Side-chain changes in a minibinder against a DUF5615 protein

The target was a bacterial protein containing a DUF5615 domain, and its binder was a helical minibinder of 65 residues.

Target sequence: MAKIKFYFDEHMPRVVQTALMERGYVVIMAVDVDMVGRDDDTEHLPYAAEHDAVIFTRDSPFAGRTMQRTDHVGLICWTGRDDDFRGMIRVLVEFADNHEAEEVVGQVFWLKP

Starting binder sequence: QIDPGSPAARAIRARLIGILAQILAKPNLSEAERTIAKILIRAIGRASGRELTPEEIDRTLERLQ

Predicted starting complex, target first:
């Protein structure tokens, strides 16, 4: 079974990416791969899926629509405070430590500290 | 790592197979649907303790269509 990888949309903080990468996790950011401004449902979701990466976002409408489909590799919607970087790091590390990538295919998670 | 013979691994495989079957029910897959199908085949293999090569994944998708 494969280790969890993450895909951060452009609104998610680089400090969290850096902290996860220091812990040995792979984190792709939309800002680094020319995906800013592209459509969530038809571009970001397939892109993350092609790279075996679970989306990390705070876009609740996008997460809600994604619950209605199973053709993706997982999505985490953050429901905590936008500036709770320590909480995000803790929650994502725990998620990655308690799940295998195959386990979370087609699932949407709503997480907070 | 989860043992491929465990109840947990069997449950993961069954769920992934169900998703794959839904995608393959369509007569003509888009390129996006083909990509997701390949991801699912790879994931099913890993949940079975096998790391499939890209060629094995492609052959598996062709066989299932």
């Amino acid at each position: 079974m494969a280790k969890i990888k993450f895909y951060f949309d452009e609104h998610m903080p680089r400090v969290v990416q850096t902290a996860l990468m220091e812990r040995g996790y792979v984190v792709i950011m939309a800002v680094d791969v020319d995906m800013v401004g592209r459509d969530d449902d038809t571009e970001h979701l397939p892109y993350a899926a092609e790279h075996d990466a679970v989306i990390f976002t705070r876009d609740s409408p996008f997460a809600g629509r994604t619950m209605q489909r199973t053709d993706h590799v997982g999505l985490i919607c953050w429901t905590g405070r936008d500036d709770d970087f320590r909480g995000m790091i803790r929650v994502l590390v725990e998620f990655a430590d308690n799940h295998e990538a195959e386990e979370v295919v087609g699932q949407v998670f709503w997480l907070k500290p | 790592q989860i043992d491929p013979g465990s109840p947990a691994a069997r449950a993961i495989r069954a769920r992934l197979i169900g998703i794959l079957a839904q995608i393959l029910a369509k007569p003509n897959l888009s390129e996006a649907e083909r990509t997701i199908a390949k991801i699912l085949i790879r994931a099913i293999g890993r949940a079975s303790g096998r790391e499939l090569t890209p060629e094995e994944i492609d052959r598996t998708l062709e066989r299932l269509q």

The site on the target included the N-terminal M1 and A2, a helical patch at P46, A49 and E50, the adjoining D52, a loop from R69 to V73, and the stretch from E100 to Q107. It mixed acidic side chains with small nonpolar ones. The binder met this surface with its N-terminal loop and first two helices.

All structures and binding effects described here are model predictions, and experiments might show something different. Each variant was made from, and compared with, the best design up to that point, called the working design.

1. Following Q1N+T35I+A43R, the target was predicted to be bound worse than by the working design. In the binder's loop, Q1 had only grazed target M1 and E100, while T35 and A43 in helix 2 had rested against target E50 and E102, respectively. The variant could not be placed reliably on the target, and the loss could not be assigned to any single change. The starting design was kept.

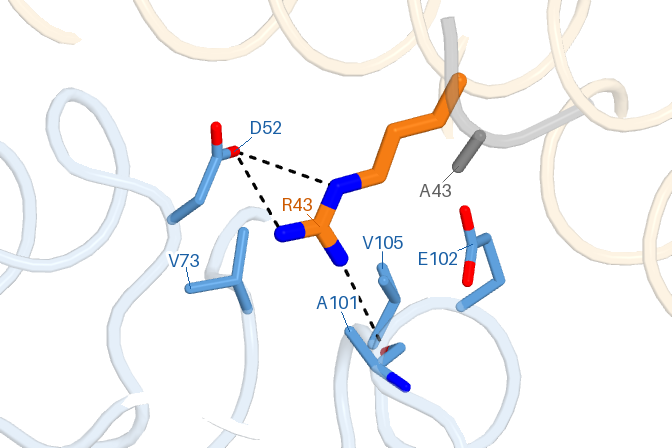
A43R is shown with the old side chain in gray, the new one in orange, and target residues including D52, V73 and E102 in blue. Only one of the repeated predictions is pictured each time, with dashes for its possible hydrogen bonds; the text follows the consensus of the predictions, so the two can differ.

2. For I39R, the computed binding verdict was strongly unfavorable. I39, in binder helix 2, had packed against target A49, and with arginine no dependable binding mode emerged. Although the site was acidic, a long, charged side chain probably suited this nonpolar spot poorly. The change was dropped.

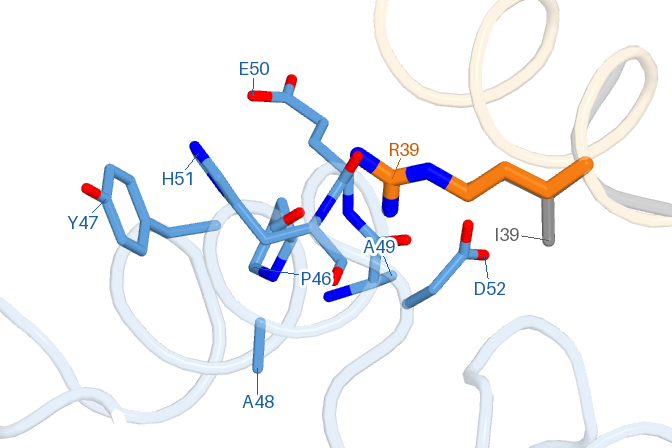
I39R is overlaid on the earlier design's pose, near target A49, E50 and D52.

3. When I12Y was evaluated, the result was a looser predicted binder than the working design. I12, in binder helix 1, had nestled among target M1, E102 and E103. Glutamates offer nonpolar carbons below their charged tips, and an aliphatic side chain may have fitted against these better than a broad aromatic ring. The variant's placement was uncertain, and isoleucine stayed.

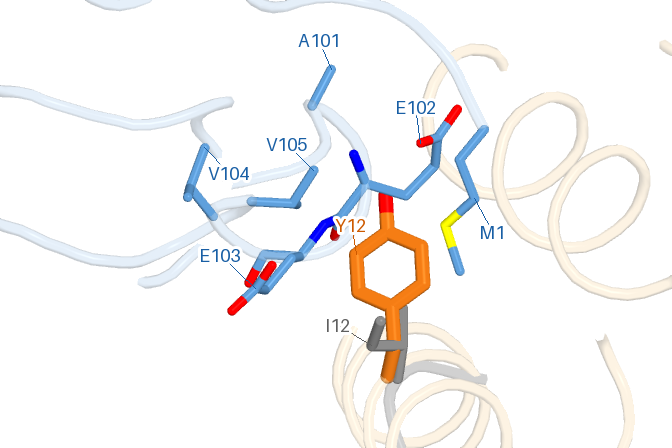
I12Y is overlaid on the earlier design's pose, beside target M1, E102 and E103.

4. After I36V, the target was expected to be bound about as well as by the working design. Valine, one carbon smaller, preserved the packing of this helix 2 position against target D71, suggesting that the extra carbon mattered little. Elsewhere, binder I2 lost touch with target E100. With no clear gain, the change was not adopted.

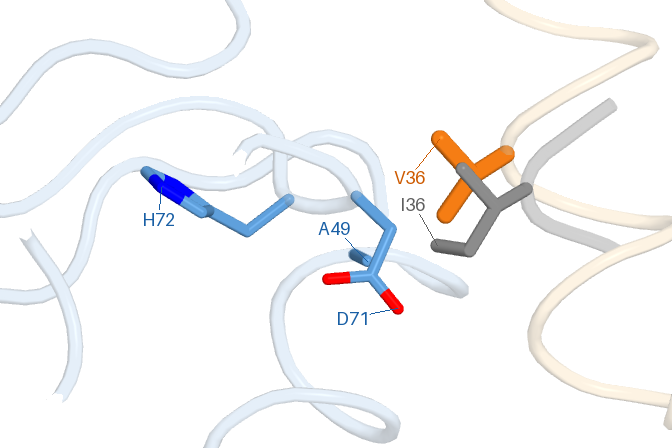
I36V is shown with target A49, D71 and H72.

5. Looking at I12L+I39M, the modelled verdict was strongly favorable. Binder L12 kept isoleucine's contacts with target M1, E102 and E103, while M39 reached beyond target A49 to V73 and V105. Binder I19 and I23 also gained packing on target D71, as did binder A32 on target P46, though I2 left target E100. Flexible methionine may have followed the nonpolar surface more closely, but neither change was tested alone. This variant became the working design.

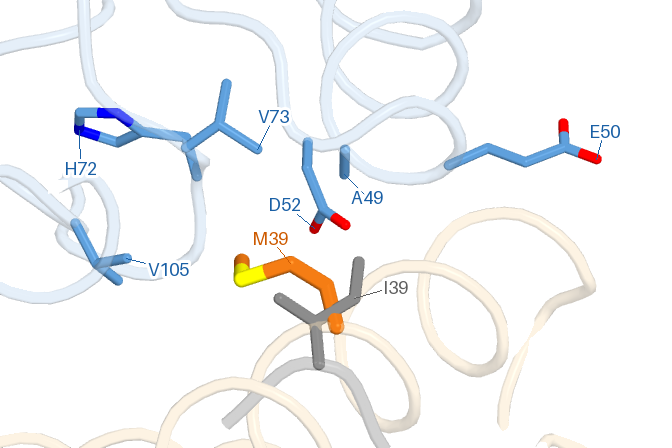
I39M is shown among target A49, H72, V73 and V105.

6. With L16K+I19L under evaluation, the binder was predicted to be far looser than the working design. In helix 1, L16 had covered target V105, and I19 had lain against target T70 and D71. No trustworthy complex was obtained. Placing a charge against valine was a plausible cost, although altered branching at position 19 could also have mattered. Both changes were discarded.

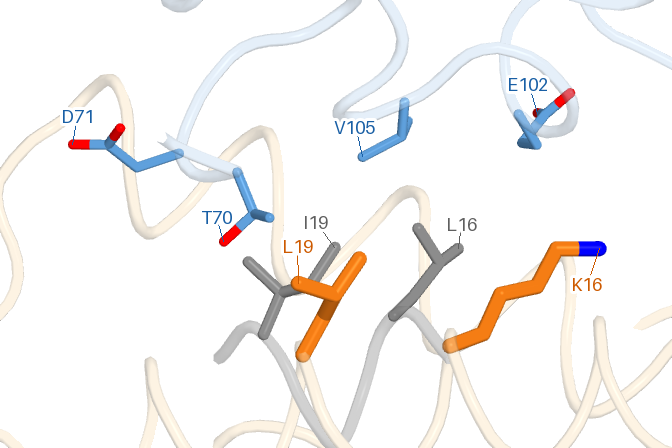
L16K+I19L is shown with target T70, D71, E102 and V105.

7. Following M39W, predicted binding was far worse than for the working design. Binder M39 had fitted against target A49, V73 and V105, whereas the tryptophan variant had no well-defined placement. Its rigid double ring was probably too bulky, so nonpolar character alone seemed insufficient here. Methionine was retained.

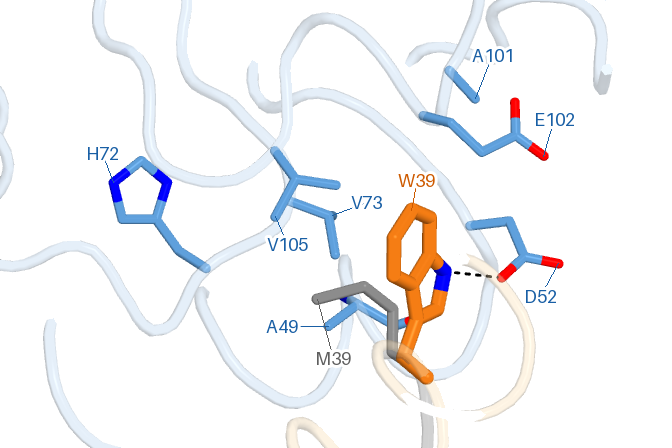
M39W is shown near target A49, D52, V73 and V105.

8. The computed verdict on R15I+I19V was strongly unfavorable. R15, in binder helix 1, had hydrogen-bonded to the backbone of target E103 and V105, which an isoleucine side chain cannot do. Valine also shortened the residue facing target T70 and D71. Either loss could have contributed, and the model gave no reliable arrangement to inspect. Neither change was kept.

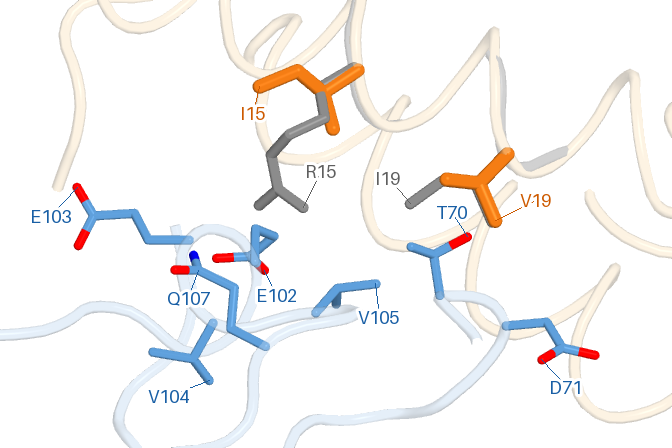
R15I+I19V is overlaid on the earlier design's pose, with target T70, D71, E103 and V105.

9. Evaluating R15W+I19Y gave a much looser predicted binder than the working design. Large aromatics replaced both the arginine bonded to the target backbone and the isoleucine against target T70 and D71. The variant found no convincing position, perhaps because the rings could reproduce neither arginine's hydrogen bonding nor isoleucine's compact fit. It was set aside.

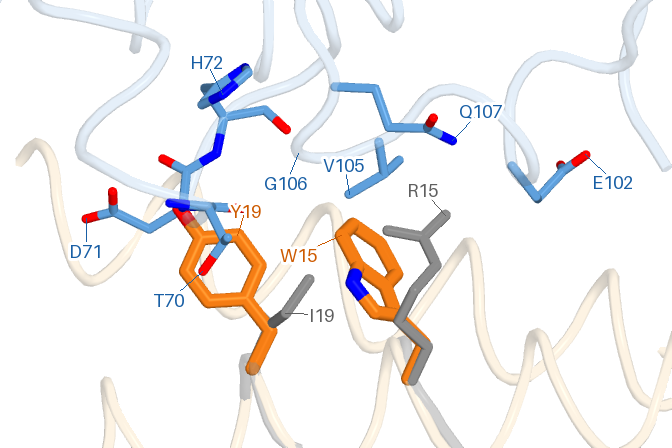
R15W+I19Y is overlaid on the earlier design's pose, with target T70, D71, V105 and Q107.

10. After I2Y+L12Y, the target was predicted to be bound far worse than by the working design. Binder I2 had touched target M1, but Y2 had no steady partner, and Y12 kept target E103 while losing M1 and E102. The binder shifted: I36 gained target H72 and V73, but L16 left target V105, I19 left T70, and R15 lost its bond to E103. As in variant 3, tyrosine seemed a poor fit at position 12, though Y2 may have shared the blame. The pair was dropped.

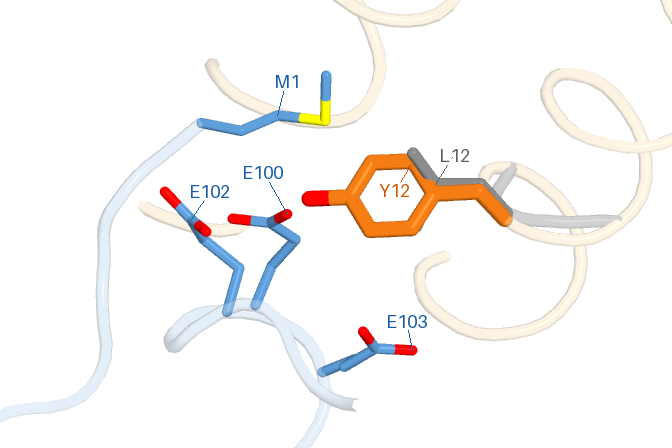
L12Y is shown with target M1, E100, E102 and E103, with the old binder laid onto the new pose.

11. For M39T+A43Q+E56Q, the predicted verdict was strongly unfavorable. Binder T39 still packed on target A49 and hydrogen-bonded to its backbone, but no longer reached V73 or V105. Q43 lay against target E102 as alanine had, and position 56, in helix 3, had no lasting target contact either way. Binder I19 also lost target D71, and binder R46 lost target A2. The new hydrogen bond apparently could not offset the combined costs, and the working design stood.

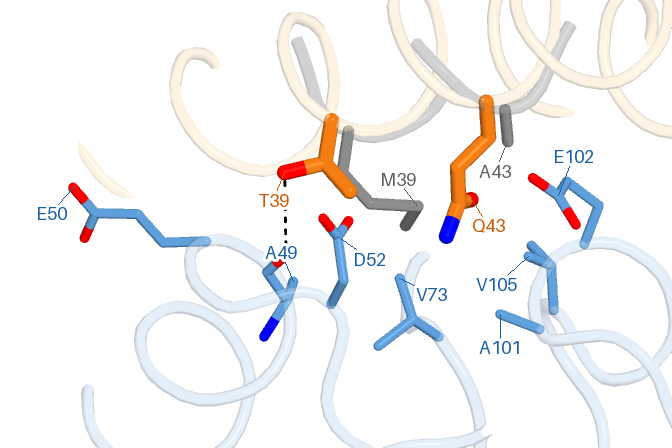
M39T+A43Q is shown with target A49, V73, E102 and V105.

12. When I19H was assessed, the modelled binder was far looser than the working design. Binder I19 had packed against target T70 and D71, and histidine left the binding mode unresolved. Although those neighbors were polar, they seemed to favor a nonpolar partner for their carbon atoms over a polar ring. Isoleucine stayed.

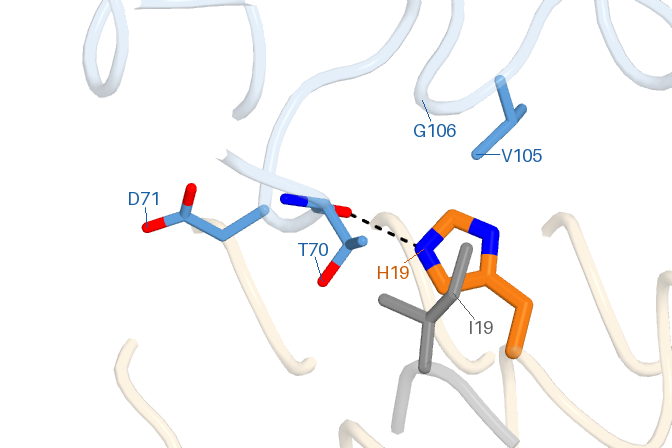
I19H is shown beside target T70, D71, V105 and G106.

13. Following L16N+M39I+R46L, binding was expected to be far worse than for the working design. The binder moved, with N16 only brushing target E102 where leucine had covered V105, and I39 meeting target D52 and E102 instead of methionine's nonpolar patch. Binder R46, in helix 2, had packed on target A2 and E102 and formed salt bridges with D52 and E102, but L46 held no steady contact. The shift also brought binder E33 near the like-charged target D71. Lost packing and poorer charge pairing probably both mattered, and the variant was rejected.

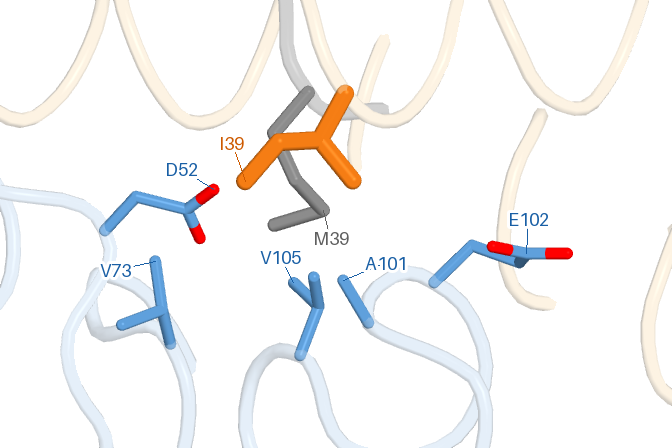
M39I is shown with target D52, V73, E102 and V105, with the old binder laid onto the new pose.

14. Looking at L12E+Q22R+I36L, the computed verdict was strongly unfavorable. Binder L12 had sat against target M1, E102 and E103, so glutamate there probably faced charge repulsion. Q22, in helix 1, had only skimmed target T70, and I36 had leaned on target D71. With no credible complex and several changes at once, their effects could not be separated. None was carried forward.

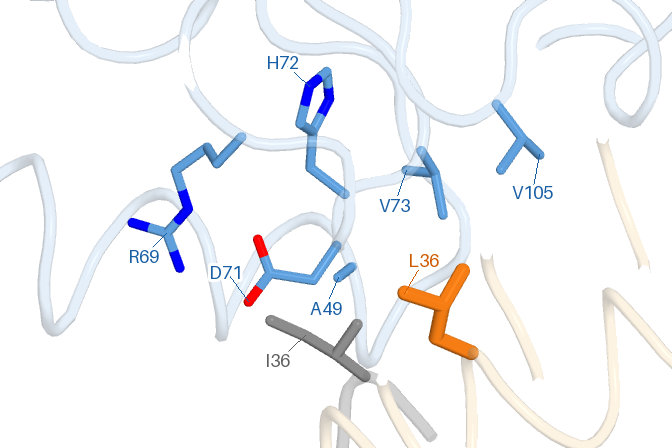
I36L is shown with target A49, D71, H72 and V73.

15. Evaluated alone, R15H yielded a far looser predicted binder than the working design. Histidine is shorter than arginine and mostly uncharged, so it probably could not maintain the hydrogen bonds to the backbone of target E103 and V105. The variant's placement was unreliable, as in variants 8 and 9, but here the loss was traceable to position 15. Arginine was kept.

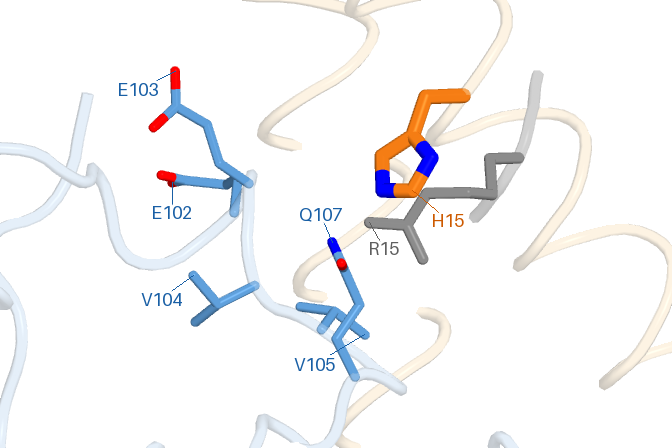
R15H is shown beside target E102, E103, V105 and Q107.

16. After T35I, the target was predicted to be bound far better than by the working design. Threonine had packed against target E50, and isoleucine kept that contact while reaching target P46. Binder M39 also gained packing on target H72, and binder R42 on target D52. The larger, nonpolar side chain probably matched the proline ring better. This suggested that the loss in variant 1 arose from its other changes or its different background. The T35I variant became the working design.

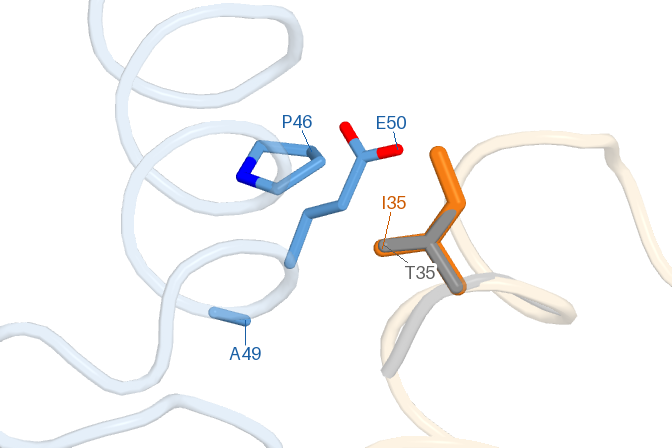
T35I is shown with target P46, A49 and E50.

17. The modelled verdict on I2V+L12S+I36V was strongly unfavorable. Each change shrank a binder side chain used in packing: I2 against target M1, L12 against M1, E102 and E103, and I36 against D71. No secure placement remained. Since I36V had been tolerated in variant 4, the small, polar serine was a likelier cause, though I2V could not be excluded. The changes were discarded.

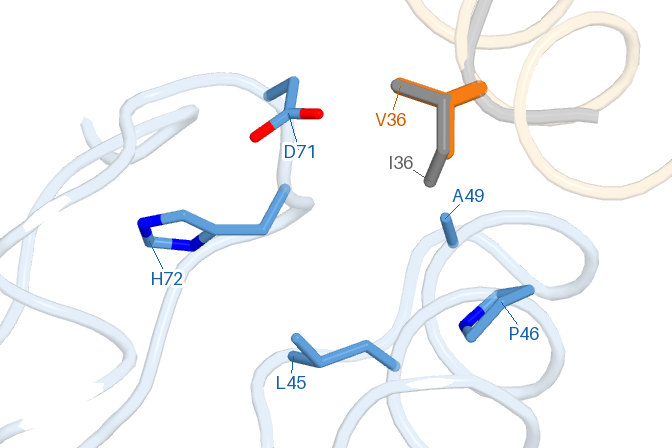
I36V is overlaid on the earlier design's pose, near target P46, A49 and D71.

18. With Q1N+A8R+M39A under evaluation, the result was a tighter predicted binder than the working design. Binder N1 made a backbone hydrogen bond to target E100, which glutamine had merely grazed. In helix 1, A8 had lacked a steady partner, whereas R8 formed a salt bridge with target E103. A39 retained target A49 but gave up H72, V73 and V105. Meanwhile, binder L40 picked up target V105, I36 gained P46, and I19 lost D71. New polar contacts and repacking may have compensated for the smaller side chain, but no change could be credited alone. All were carried forward.

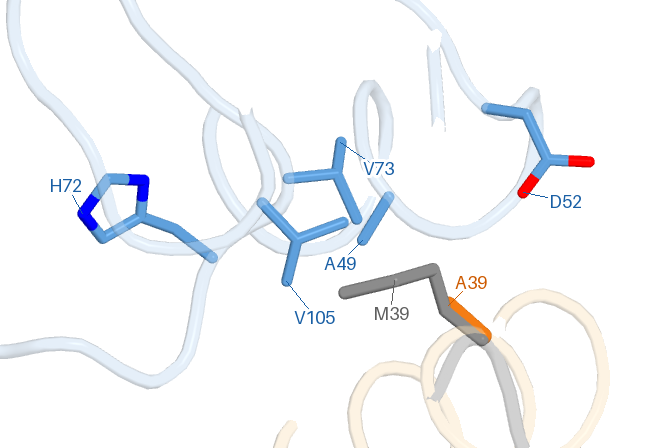
M39A is shown with target A49, H72, V73 and V105.

The best design overall was variant 18, which carried Q1N+A8R+I12L+T35I+I39A relative to the start and was predicted to bind far better, with a confidently modelled interface.

Final binder sequence: NIDPGSPRARALRARLIGILAQILAKPNLSEAERIIAKALIRAIGRASGRELTPEEIDRTLERLQ

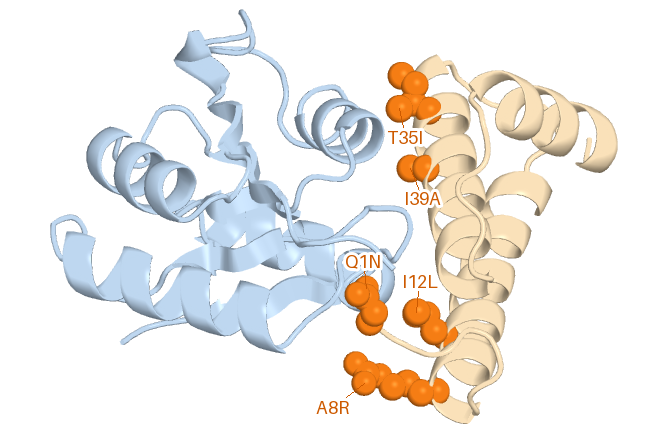
The whole final complex is shown with the target in pale blue, the binder in pale orange, and side chains that differ from the start as orange spheres.

For this target, the predictions favored aliphatic packing supported by well-placed arginines. On binder helix 1, that meant leucine at position 12 against target M1, E102 and E103, leucine at 16 against V105, and isoleucine at 19 against T70. On helix 2, isoleucine at 35, against target P46 and E50, gave the clearest individual gain, while position 36 accepted isoleucine or valine. Position 39, facing target A49, held methionine or alanine in the improved designs, each introduced alongside other changes.

Among polar contacts, the predictions most clearly favored binder R15, bonded to the backbone of target E103 and V105. The best design also paired binder R8 with target E103, and binder R42 and R46 with target D52, though their separate contributions were untested.

The predictions disfavored tyrosine at binder position 12, histidine at 15 or 19, and arginine or tryptophan at 39. Polar replacements at 12 and 16 also fared poorly, but were seen only in combination. Even on this acidic surface, positive charge appeared useful where it could reach a carboxylate or the backbone without displacing a nonpolar contact.